A protein surface that mixes lysine and arginine with small hydrophobic side chains poses a chemical problem: a binder must accommodate positive charges while covering the nonpolar atoms beside and beneath them. Here such a surface, largely helical, belongs to the small subunit processome component 20 homolog of Cacopsylla melanoneura, and the binder is an antibody Fv.

Target sequence, possibly one domain of the protein: MCFNWLAALAVKLSADELQSIALSALAPLVREMGTTEEKYADIRQAASEAANYYKKRLGSEVYLKLVATLQQRQDVRKAARKKERAQELIKNPQTAAKRKITKQLKRKEQKKKKMEIIKMKNKHKVK

Starting Fv: VH: EVQLQQSGPELVKPGASVKISCKASGYTFTKAFMNWVKQSHGKSLEWIGDINPSNDYASYNQKFKARATLTVDKSSSTAYMELRSLTSEDSAVYYCVKSSSDYGGNTSFAVWGTGTTVTVSS VL: DIVMTQSPASLAVSLGQRATISCRASKSVLFAGTNYLHWYQQKPGQPPKLLIYLASKLESGVPVRFSGSGSGTDFTLNIHPVEEEDVATYYCQHTLNFIATFGSGTKLEIK

Backbone model:
């Protein structure tokens, strides 16, 4: 749904207007196109389809330069967050330990739910 | 006055290729998409594809994608359509068509070319 | 893919009367507040000519007796009053998502 509005901008704007906003409009599209998890495949495809309108209007050369700029910005942000988390772990080991414990409890609960589902499947399957 | 002057009739053999030209005048060539349309005798119109002359980006109807190539020459304000591996089903009138603009606010087919008759005959 | 269905296939109308031609899209052609639906006139031996764009907007130089209406999937071309020069085949077309598909056409004849 929201990607339809980004596609609408590529459709309705003049060339000059499009050039001025293309980087900002492509940012969420490029972010979703970069996901790898299977559960996001439909969203990746929708983002790719919306981005094709920008490619059609801007051409491959300009489009690829903009995508490269966005990827570099994402890589810089990712490195900065990784550094910040590493510094937090050193300063606040109790907070990191709390997150680890919470994650372990969530895993235990998910395992318990899986075992209940397996039990119900086996009960049904005995017939 | 906007005018799209197409190249003359083509008589070709099956398996051959044809390249049709469309010379544009009366507007800024890079400010509108150029489309190509096929009209078979007794049949409705079929869109082949379009090209953005400002950046050479071409898009195609899936039916024609394997056999059609759209190009432009900005210096002569001329668009070209090449159609390869011709069969008798390709005998038709082919039109170049100027879109109303170079963006999607008005994608209507504003000005049609003179048409080029292609006859594929053994 | 969007299928464009026109009706009727042919139409005979007396001079001065109203001709009504329908076009139905298999999916909505309304996008971001704009109906990407257009109407063309083609006389024998001539290229098509744009009449109405974006459902209801009259192309420059087209007589006001031509009008378009509708939204989404159902569209109508009206010709009133019909004149002798209006004998032609009329096509609807969508251009949603930079893809163009035409209807099969409606022949208009004078009774």
């Amino acid at each position: 749904m929201c990607f339809n509005w980004l596609a609408a901008l590529a459709v309705k704007l003049s060339a000059d207007e499009l050039q001025s906003i293309a980087l900002s409009a492509l940012a969420p599209l490029v972010r979703e196109m970069g996901t790898t998890e299977e559960k996001y495949a439909d969203i990746r495809q929708a983002a790719s389809e919306a981005a094709n309108y920008y490619k059609k209007r801007l051409g491959s050369e300009v489009y690829l330069k903009l995508v490269a700029t966005l990827q570099q910005r994402q890589d810089v942000r990712k490195a900065a967050r990784k550094k910040e988390r590493a510094q937090e772990l050193i300063k606040n080991p109790q907070t990191a330990a709390k997150r680890k414990i919470t994650k372990q409890l969530k895993r235990k609960e998910q395992k318990k739910k899986k075992m209940e589902i397996i039990k119900m499947k086996n009960k049904h399957k005995v017939k | 006055e906007v005018q799209l002057q197409q190249s003359g009739p083509e008589l070709v053999k099956p398996g051959a290729s044809v390249k049709i030209s469309c010379k544009a005048s009366g507007y800024t060539f890079t400010k509108a998409f150029m489309n190509w349309v096929k009209q078979s005798h007794g049949k409705s119109l079929e869109w082949i594809g379009d090209i953005n002359p400002s950046n050479d980006y071409a898009s195609y109807n899936q039916k024609f994608k394997a056999r059609a190539t759209l190009t432009v020459d900005k210096s002569s304000s001329t668009a070209y359509m090449e159609l390869r591996s011709l069969t008798s089903e390709d005998s038709a009138v082919y039109y170049c068509v100027k879109s109303s603009s170079d963006y999607g606010g008005n994608t209507s087919f504003a000005v049609w070319g003179t048409g080029t008759t292609v006859t594929v005959s053994s | 893919d969007i299928v464009m269905t026109q009706s009727p296939a042919s139409l005979a109308v007396s001079l001065g009367q109203r001709a009504t031609i329908s076009c139905r899209a298999s999916k909505s052609v309304l996008f971001a507040g704009t109906n990407y639906l257009h109407w063309y006139q083609q006389k024998p031996g001539q290229p098509p000519k744009l009449l109405i764009y974006l459902a209801s907007k009259l192309e420059s130089g087209v007589p006001v007796r031509f009008s378009g209406s509708g939204s989404g999937t159902d569209f109508t071309l009206n010709i009133h009053p019909v004149e002798e020069e209006d004998v032609a085949t009329y096509y609807c077309q969508h251009t949603l998502n930079f893809i163009a598909t035409f209807g099969s056409g409606t022949k208009l004849e004078i009774k």

Residues are numbered sequentially along each chain, not by an antibody convention. Binder residues are marked VH or VL. All structures and binding outcomes are in silico predictions, not measurements.

In the starting model, target Lys56 forms a salt bridge with VH Asp50 and is flanked by VH Phe33, VH Tyr57 and VL Phe98. CDR-L1 lies along the target from Asn4 to Lys12. Each design is made from, and compared with, the best so far, called the baseline.

The first design changes VL asparagine 97 to valine and is a poorer predicted binder. In CDR-L3, the asparagine packs against target Tyr53 and hydrogen bonds to it. Valine has no polar side-chain atoms and branches close to the backbone, so either chemistry or shape could be responsible. The model cannot place this variant reliably, and the baseline stays.

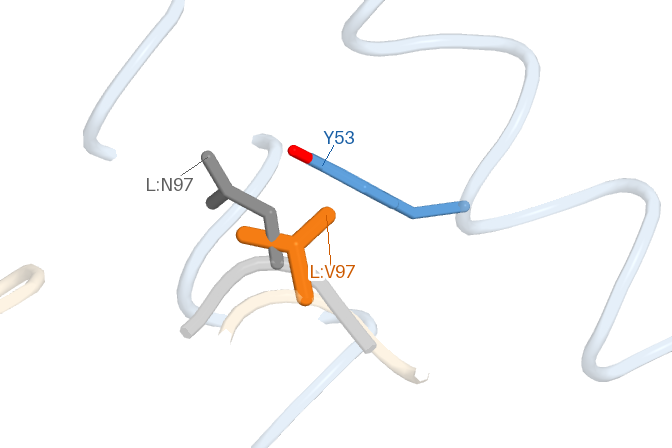
VL asparagine 97 to valine beside target Tyr53, with the old side chain in gray, the new in orange and target residues in blue. Each close-up shows one of several predicted models, with close polar atoms joined by dashes; only those that persist from model to model count as bonds in the text.

Changing VH tyrosine 57 to arginine is computed to be unfavorable. This CDR-H2 ring lies against target Lys55 and Lys56, whose long aliphatic segments suit an aromatic face. Arginine would replace the ring with a positive charge next to those lysines. Repulsion is plausible, although no dependable structure emerges to confirm it.

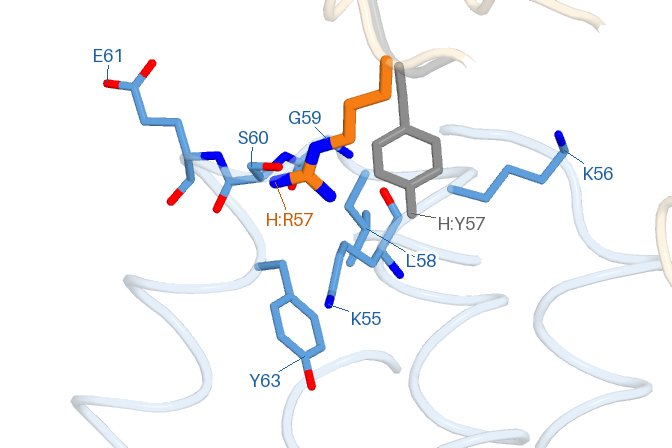
VH tyrosine 57 to arginine, overlaid on the baseline pose near target Lys55, Lys56 and Leu58 to Glu61.

The next design combines VH asparagine 55 to aspartate, VH tyrosine 103 to leucine and VL phenylalanine 98 to lysine, and is a poorer predicted binder. In the baseline, VH Asn55 hydrogen bonds to the backbone of target Lys56 and Arg57, VH Tyr103 rests on Arg57, and VL Phe98 contacts Val11, Tyr53 and Lys56. A lysine in that partly hydrophobic niche looks costly, but the new pose is uncertain and no single mutation can be blamed.

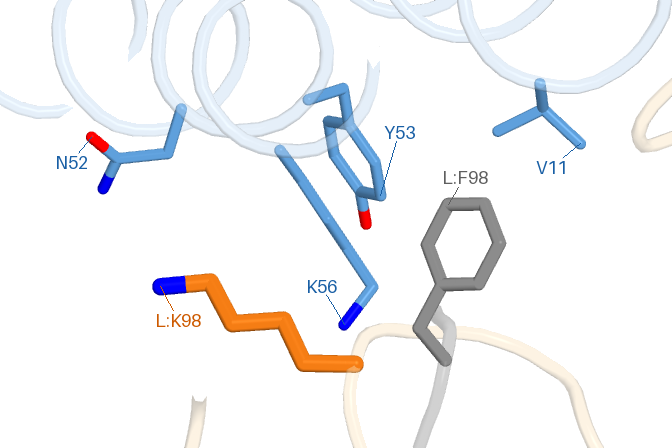
VL phenylalanine 98 to lysine, overlaid on the baseline pose among target Val11, Asn52, Tyr53 and Lys56.

Together, VH asparagine 52 to aspartate, VH serine 59 to glutamate and VH glycine 105 to phenylalanine are computed to be unfavorable. VH Asn52 donates a hydrogen bond to the backbone of target Lys56, which aspartate normally cannot do. VH Ser59 also bonds to Lys56, while VH Gly105 grazes Val11 and Lys12. Without a trustworthy pose the effects cannot be separated, but added negative charge evidently does not guarantee a gain on this basic surface.

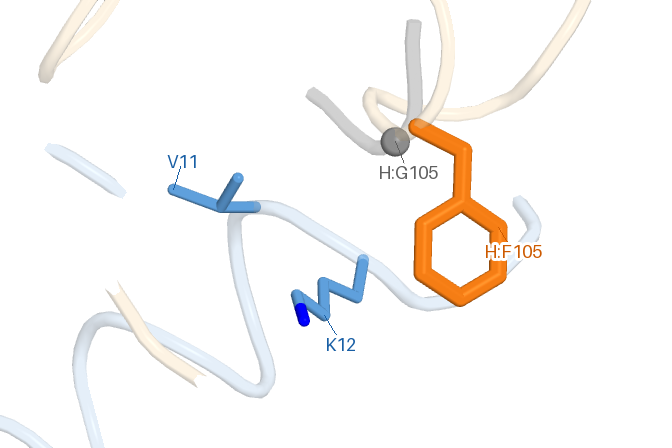
VH glycine 105 to phenylalanine, overlaid on the baseline pose by target Val11 and Lys12.

With VL phenylalanine 31 to leucine, the Fv is a far better predicted binder. The CDR-L1 phenylalanine touches target Asn4, Ala7 and Ala8, whereas leucine keeps only Asn4. Elsewhere, VH Tyr103 reaches target Ser14, VL Tyr36 meets Val11, and VH Gly104 forms a backbone-to-backbone hydrogen bond with Lys12. The bonds from VH Ser59 to Lys56 and from VL Ala32 to Lys12 disappear. The smaller side chain may let the Fv settle differently, bringing CDR-H3 into register with the target. This design becomes the baseline.

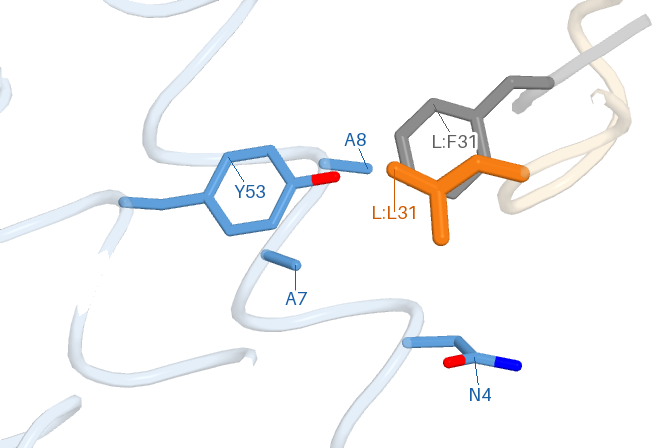
VL phenylalanine 31 to leucine with target Asn4, Ala7, Ala8 and Tyr53.

Mutating VH tyrosine 103 to aspartate gives a poorer predicted binder. The CDR-H3 tyrosine covers target Leu13 and Ser14; aspartate reaches only Ser14. VH Gly105 gains a backbone hydrogen bond to target Val11, but those from VH Asp102 to Arg57 and from VH Gly104 to Lys12 are lost. A new charge next to VH Asp102 may disturb the loop.

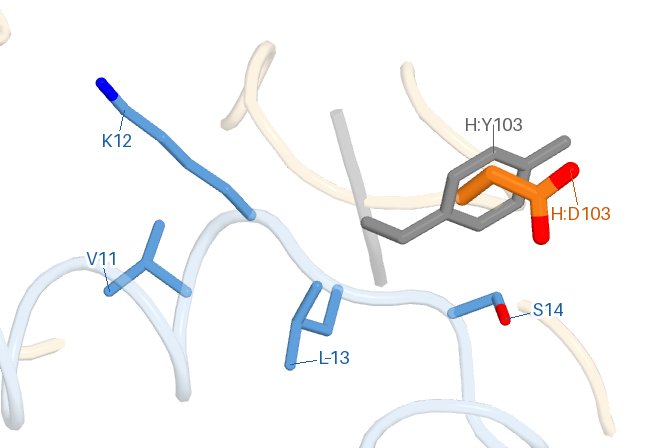
VH tyrosine 103 to aspartate beside target Val11 to Ser14.

VH glycine 105 to serine is also computed to be unfavorable. Like glycine, serine only brushes target Val11 and Lys12. VH Tyr103 picks up target Arg57, but VH Asp102 and VH Gly104 lose their backbone hydrogen bonds, and VH Asn55 leaves Leu58. Glycine permits backbone angles that other residues resist, so even a small side chain may reshape CDR-H3.

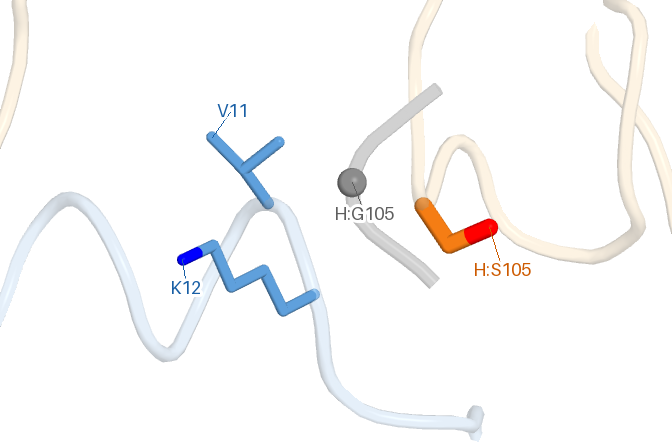
VH glycine 105 to serine next to target Val11 and Lys12.

Replacing VH asparagine 55 with valine leaves predicted binding about the same. Valine gives up the hydrogen bond to the backbone of target Arg57 but still packs against Leu58 and Gly59. At this CDR-H2 position, nonpolar contact appears to serve about as well. The baseline keeps asparagine.

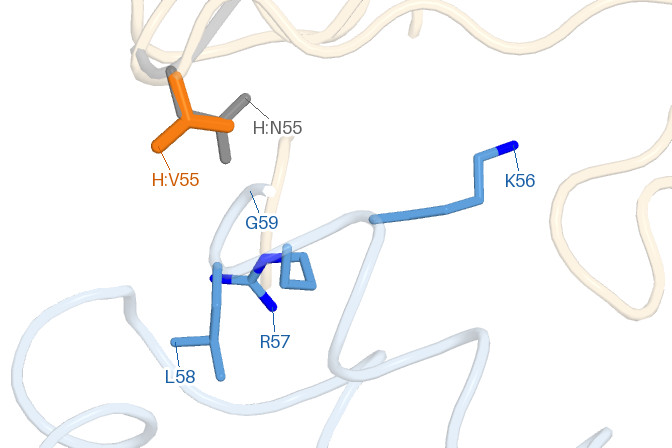
VH asparagine 55 to valine beside target Lys56 to Gly59.

The mutation VH tyrosine 57 to phenylalanine is computed to be neutral. Both rings lie against target Lys55 and Lys56, so the hydroxyl seems dispensable. Read alongside the arginine design, this suggests that the uncharged ring is what suits these lysines. Tyrosine is retained.

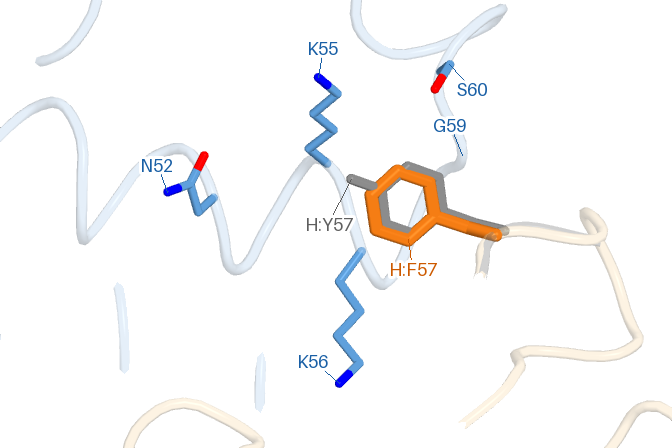
VH tyrosine 57 to phenylalanine with target Asn52, Lys55, Lys56, Gly59 and Ser60.

For VH glycine 104 to aspartate, predicted binding is essentially unchanged. The aspartate only skims target Val11 and Lys12 and forms no salt bridge. The backbone bond to Lys12 goes, as does that from VH Asp102 to Arg57, while VH Tyr103 shifts from target Ser14 to Arg57. Losing these bonds therefore cannot by itself explain the earlier unfavorable CDR-H3 predictions. Glycine stays.

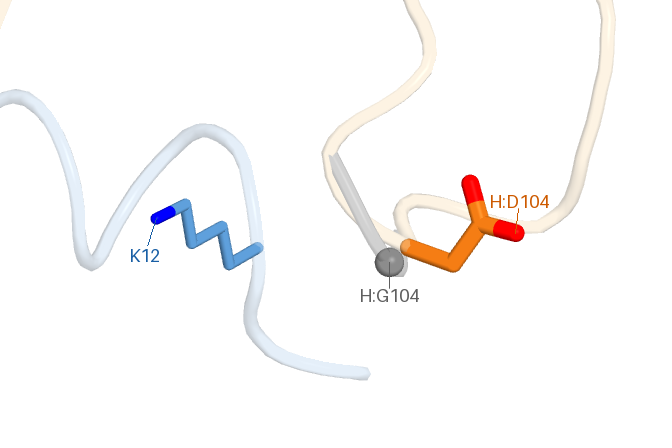
VH glycine 104 to aspartate near target Lys12.

Shortening VH tyrosine 103 to serine makes little difference to predicted binding and is not carried forward. Serine keeps the contact with target Ser14 and loses Leu13, just as aspartate does. The ring thus appears unnecessary, and aspartate's computed penalty more likely reflects its charge in this particular loop.

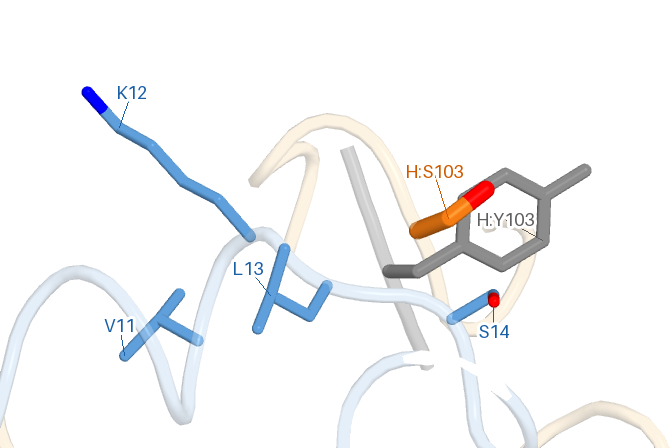
VH tyrosine 103 to serine beside target Val11 to Ser14.

The design with VL phenylalanine 98 to tyrosine is a better predicted binder. The ring still packs against target Val11, Tyr53 and Lys56, and the backbone still bonds to Lys56, though contact with Arg57 is lost. The hydroxyl has no evident partner, so local contacts do not explain the gain. The effect may be indirect, since VH Gly105 now forms a backbone-to-backbone hydrogen bond with target Val11. This is the new baseline.

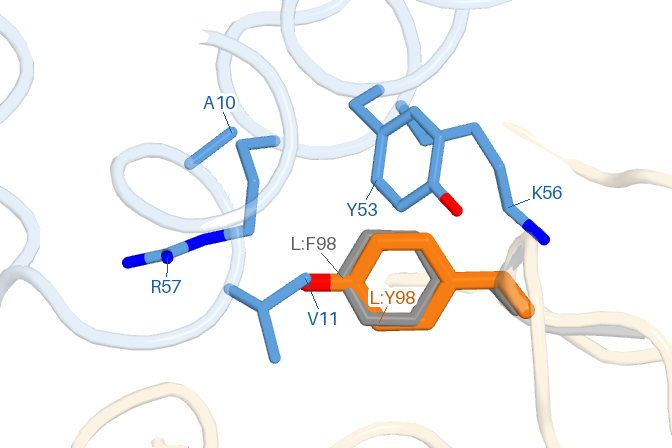
VL phenylalanine 98 to tyrosine among target Ala10, Val11, Tyr53, Lys56 and Arg57.

Changing VH glycine 105 to methionine produces a far poorer predicted binder. Methionine packs against target Lys12, but the backbone bond to Val11 is lost, along with that between VH Gly104 and Lys12. As with serine, a side chain here seems to prevent the loop from lying closely along the target.

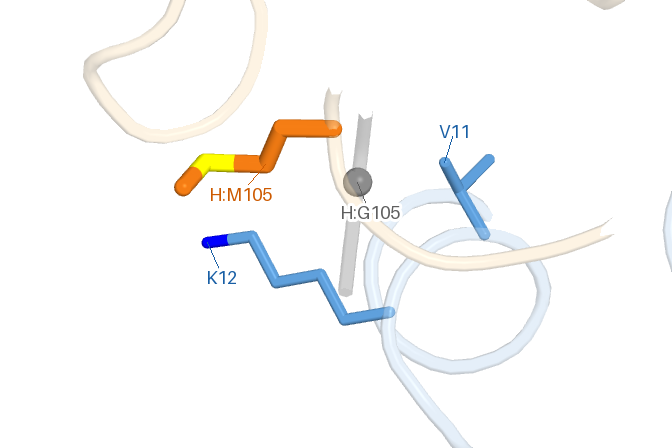
VH glycine 105 to methionine next to target Val11 and Lys12.

Three mutations made together, VH aspartate 102 to asparagine, VH tyrosine 103 to aspartate and VL tyrosine 36 to leucine, are computed to be favorable. VH Asn102 keeps the backbone bond to target Arg57, and VH Asp103 touches Ser14 but not Leu13. VL Leu36 gives up the tyrosine's contact with target Val11 and lies just within reach of Tyr53. VL Asn97 gains contact with target Glu49 but loses its side-chain bond to Tyr53, while VH Phe33 and VH Asn52 lose contacts with Arg57.

Aspartate at VH 103 is computed to be unfavorable alone, but here the neighboring charge is removed, so the loop's negative charge moves instead of doubling. That may explain the difference, although VL Tyr98 is now present too and none of the three mutations can take individual credit. All three enter the baseline.

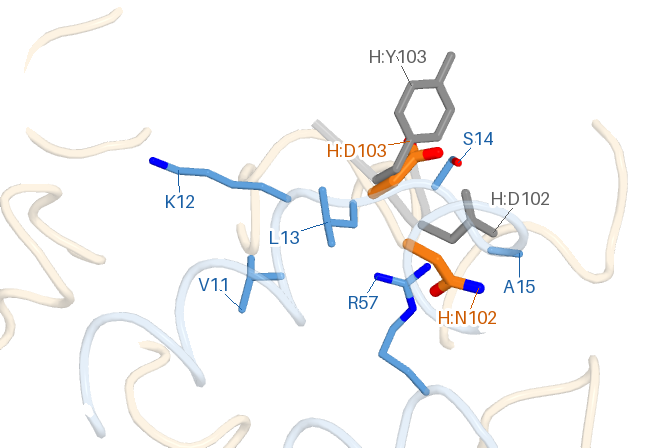
VH aspartate 102 to asparagine and VH tyrosine 103 to aspartate, with target Val11 to Ala15 and Arg57.

With VH glycine 105 to tyrosine, the design is a poorer predicted binder. The ring packs against target Ala8, Val11 and Lys12, but both glycine backbone bonds, to Val11 and Lys12, vanish. VL Leu31 moves from target Asn4 to Val11, and new hydrogen bonds link VL Ala32 to Asn4 and VL Asn97 to Tyr53. The added contacts apparently do not compensate for displacing the loop.

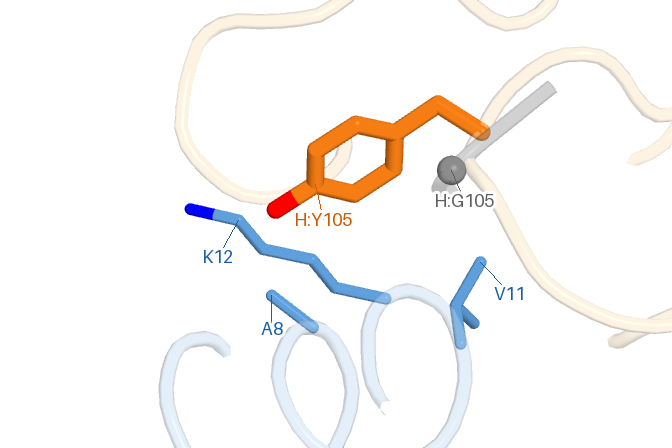
VH glycine 105 to tyrosine against target Ala8, Val11 and Lys12.

Mutating VL leucine 31 to phenylalanine is computed to be unfavorable. Leucine by now touches target Asn4, Ala7, Ala8 and Tyr53; phenylalanine trades Asn4 for Val11. VH Ser59 and VL Asn97 regain hydrogen bonds and VL Tyr98 gains contact with Val11, but VL Tyr98 loses its backbone bond to Lys56 and VL Asn97 leaves Glu49. The preference for leucine thus holds in two backgrounds, probably because the larger ring alters how the Fv sits.

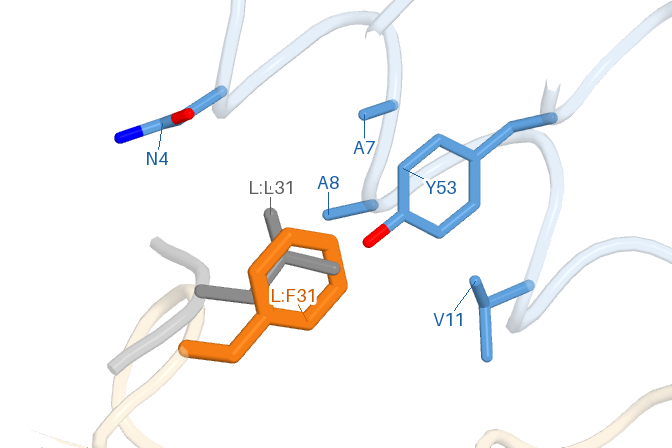
VL leucine 31 to phenylalanine with target Asn4, Ala7, Ala8, Val11 and Tyr53.

The best design overall carries VL Leu31, Leu36 and Tyr98 with VH Asn102 and Asp103. It is a far better predicted binder than the starting Fv, and its interface is modelled with confidence.

Final Fv: VH: EVQLQQSGPELVKPGASVKISCKASGYTFTKAFMNWVKQSHGKSLEWIGDINPSNDYASYNQKFKARATLTVDKSSSTAYMELRSLTSEDSAVYYCVKSSSNDGGNTSFAVWGTGTTVTVSS VL: DIVMTQSPASLAVSLGQRATISCRASKSVLLAGTNLLHWYQQKPGQPPKLLIYLASKLESGVPVRFSGSGSGTDFTLNIHPVEEEDVATYYCQHTLNYIATFGSGTKLEIK

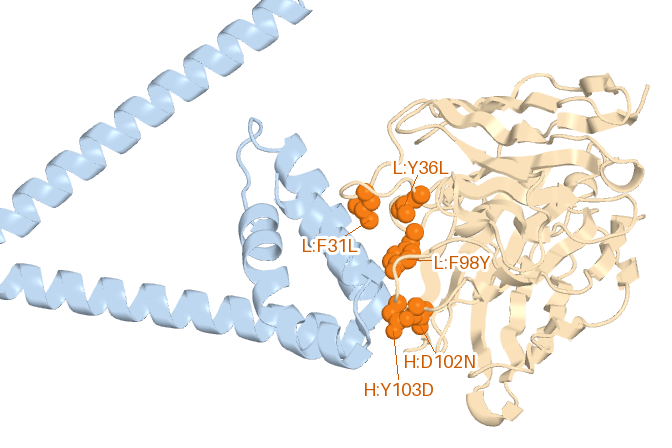
The final complex, with the target in pale blue, the Fv in pale orange and side chains that differ from the start as orange spheres.

The predictions favor a binder that surrounds target Lys56, with a salt bridge from VH Asp50, a hydrogen bond from VH Asn52 to its backbone, and rings at VH 33, VH 57 and VL 98. Tyrosine or phenylalanine serves at VH 57, and tyrosine is preferred at VL 98. Against target Tyr53 and the helix bearing Asn4, Ala7 and Ala8, they favor leucine over phenylalanine at VL 31, with asparagine rather than valine at VL 97.

Along target Val11 and Lys12, the predictions favor close backbone contact with glycine at VH 105, while VH 55 and VH 104 tolerate the single substitutions tried. Serine can replace tyrosine at VH 103, and aspartate is favored there only in the combination with VH Asn102 and VL Leu36. The features to avoid appear to be a side chain at VH 105, positive charge facing target Lys55 and Lys56, and adjacent aspartates at VH 102 and 103.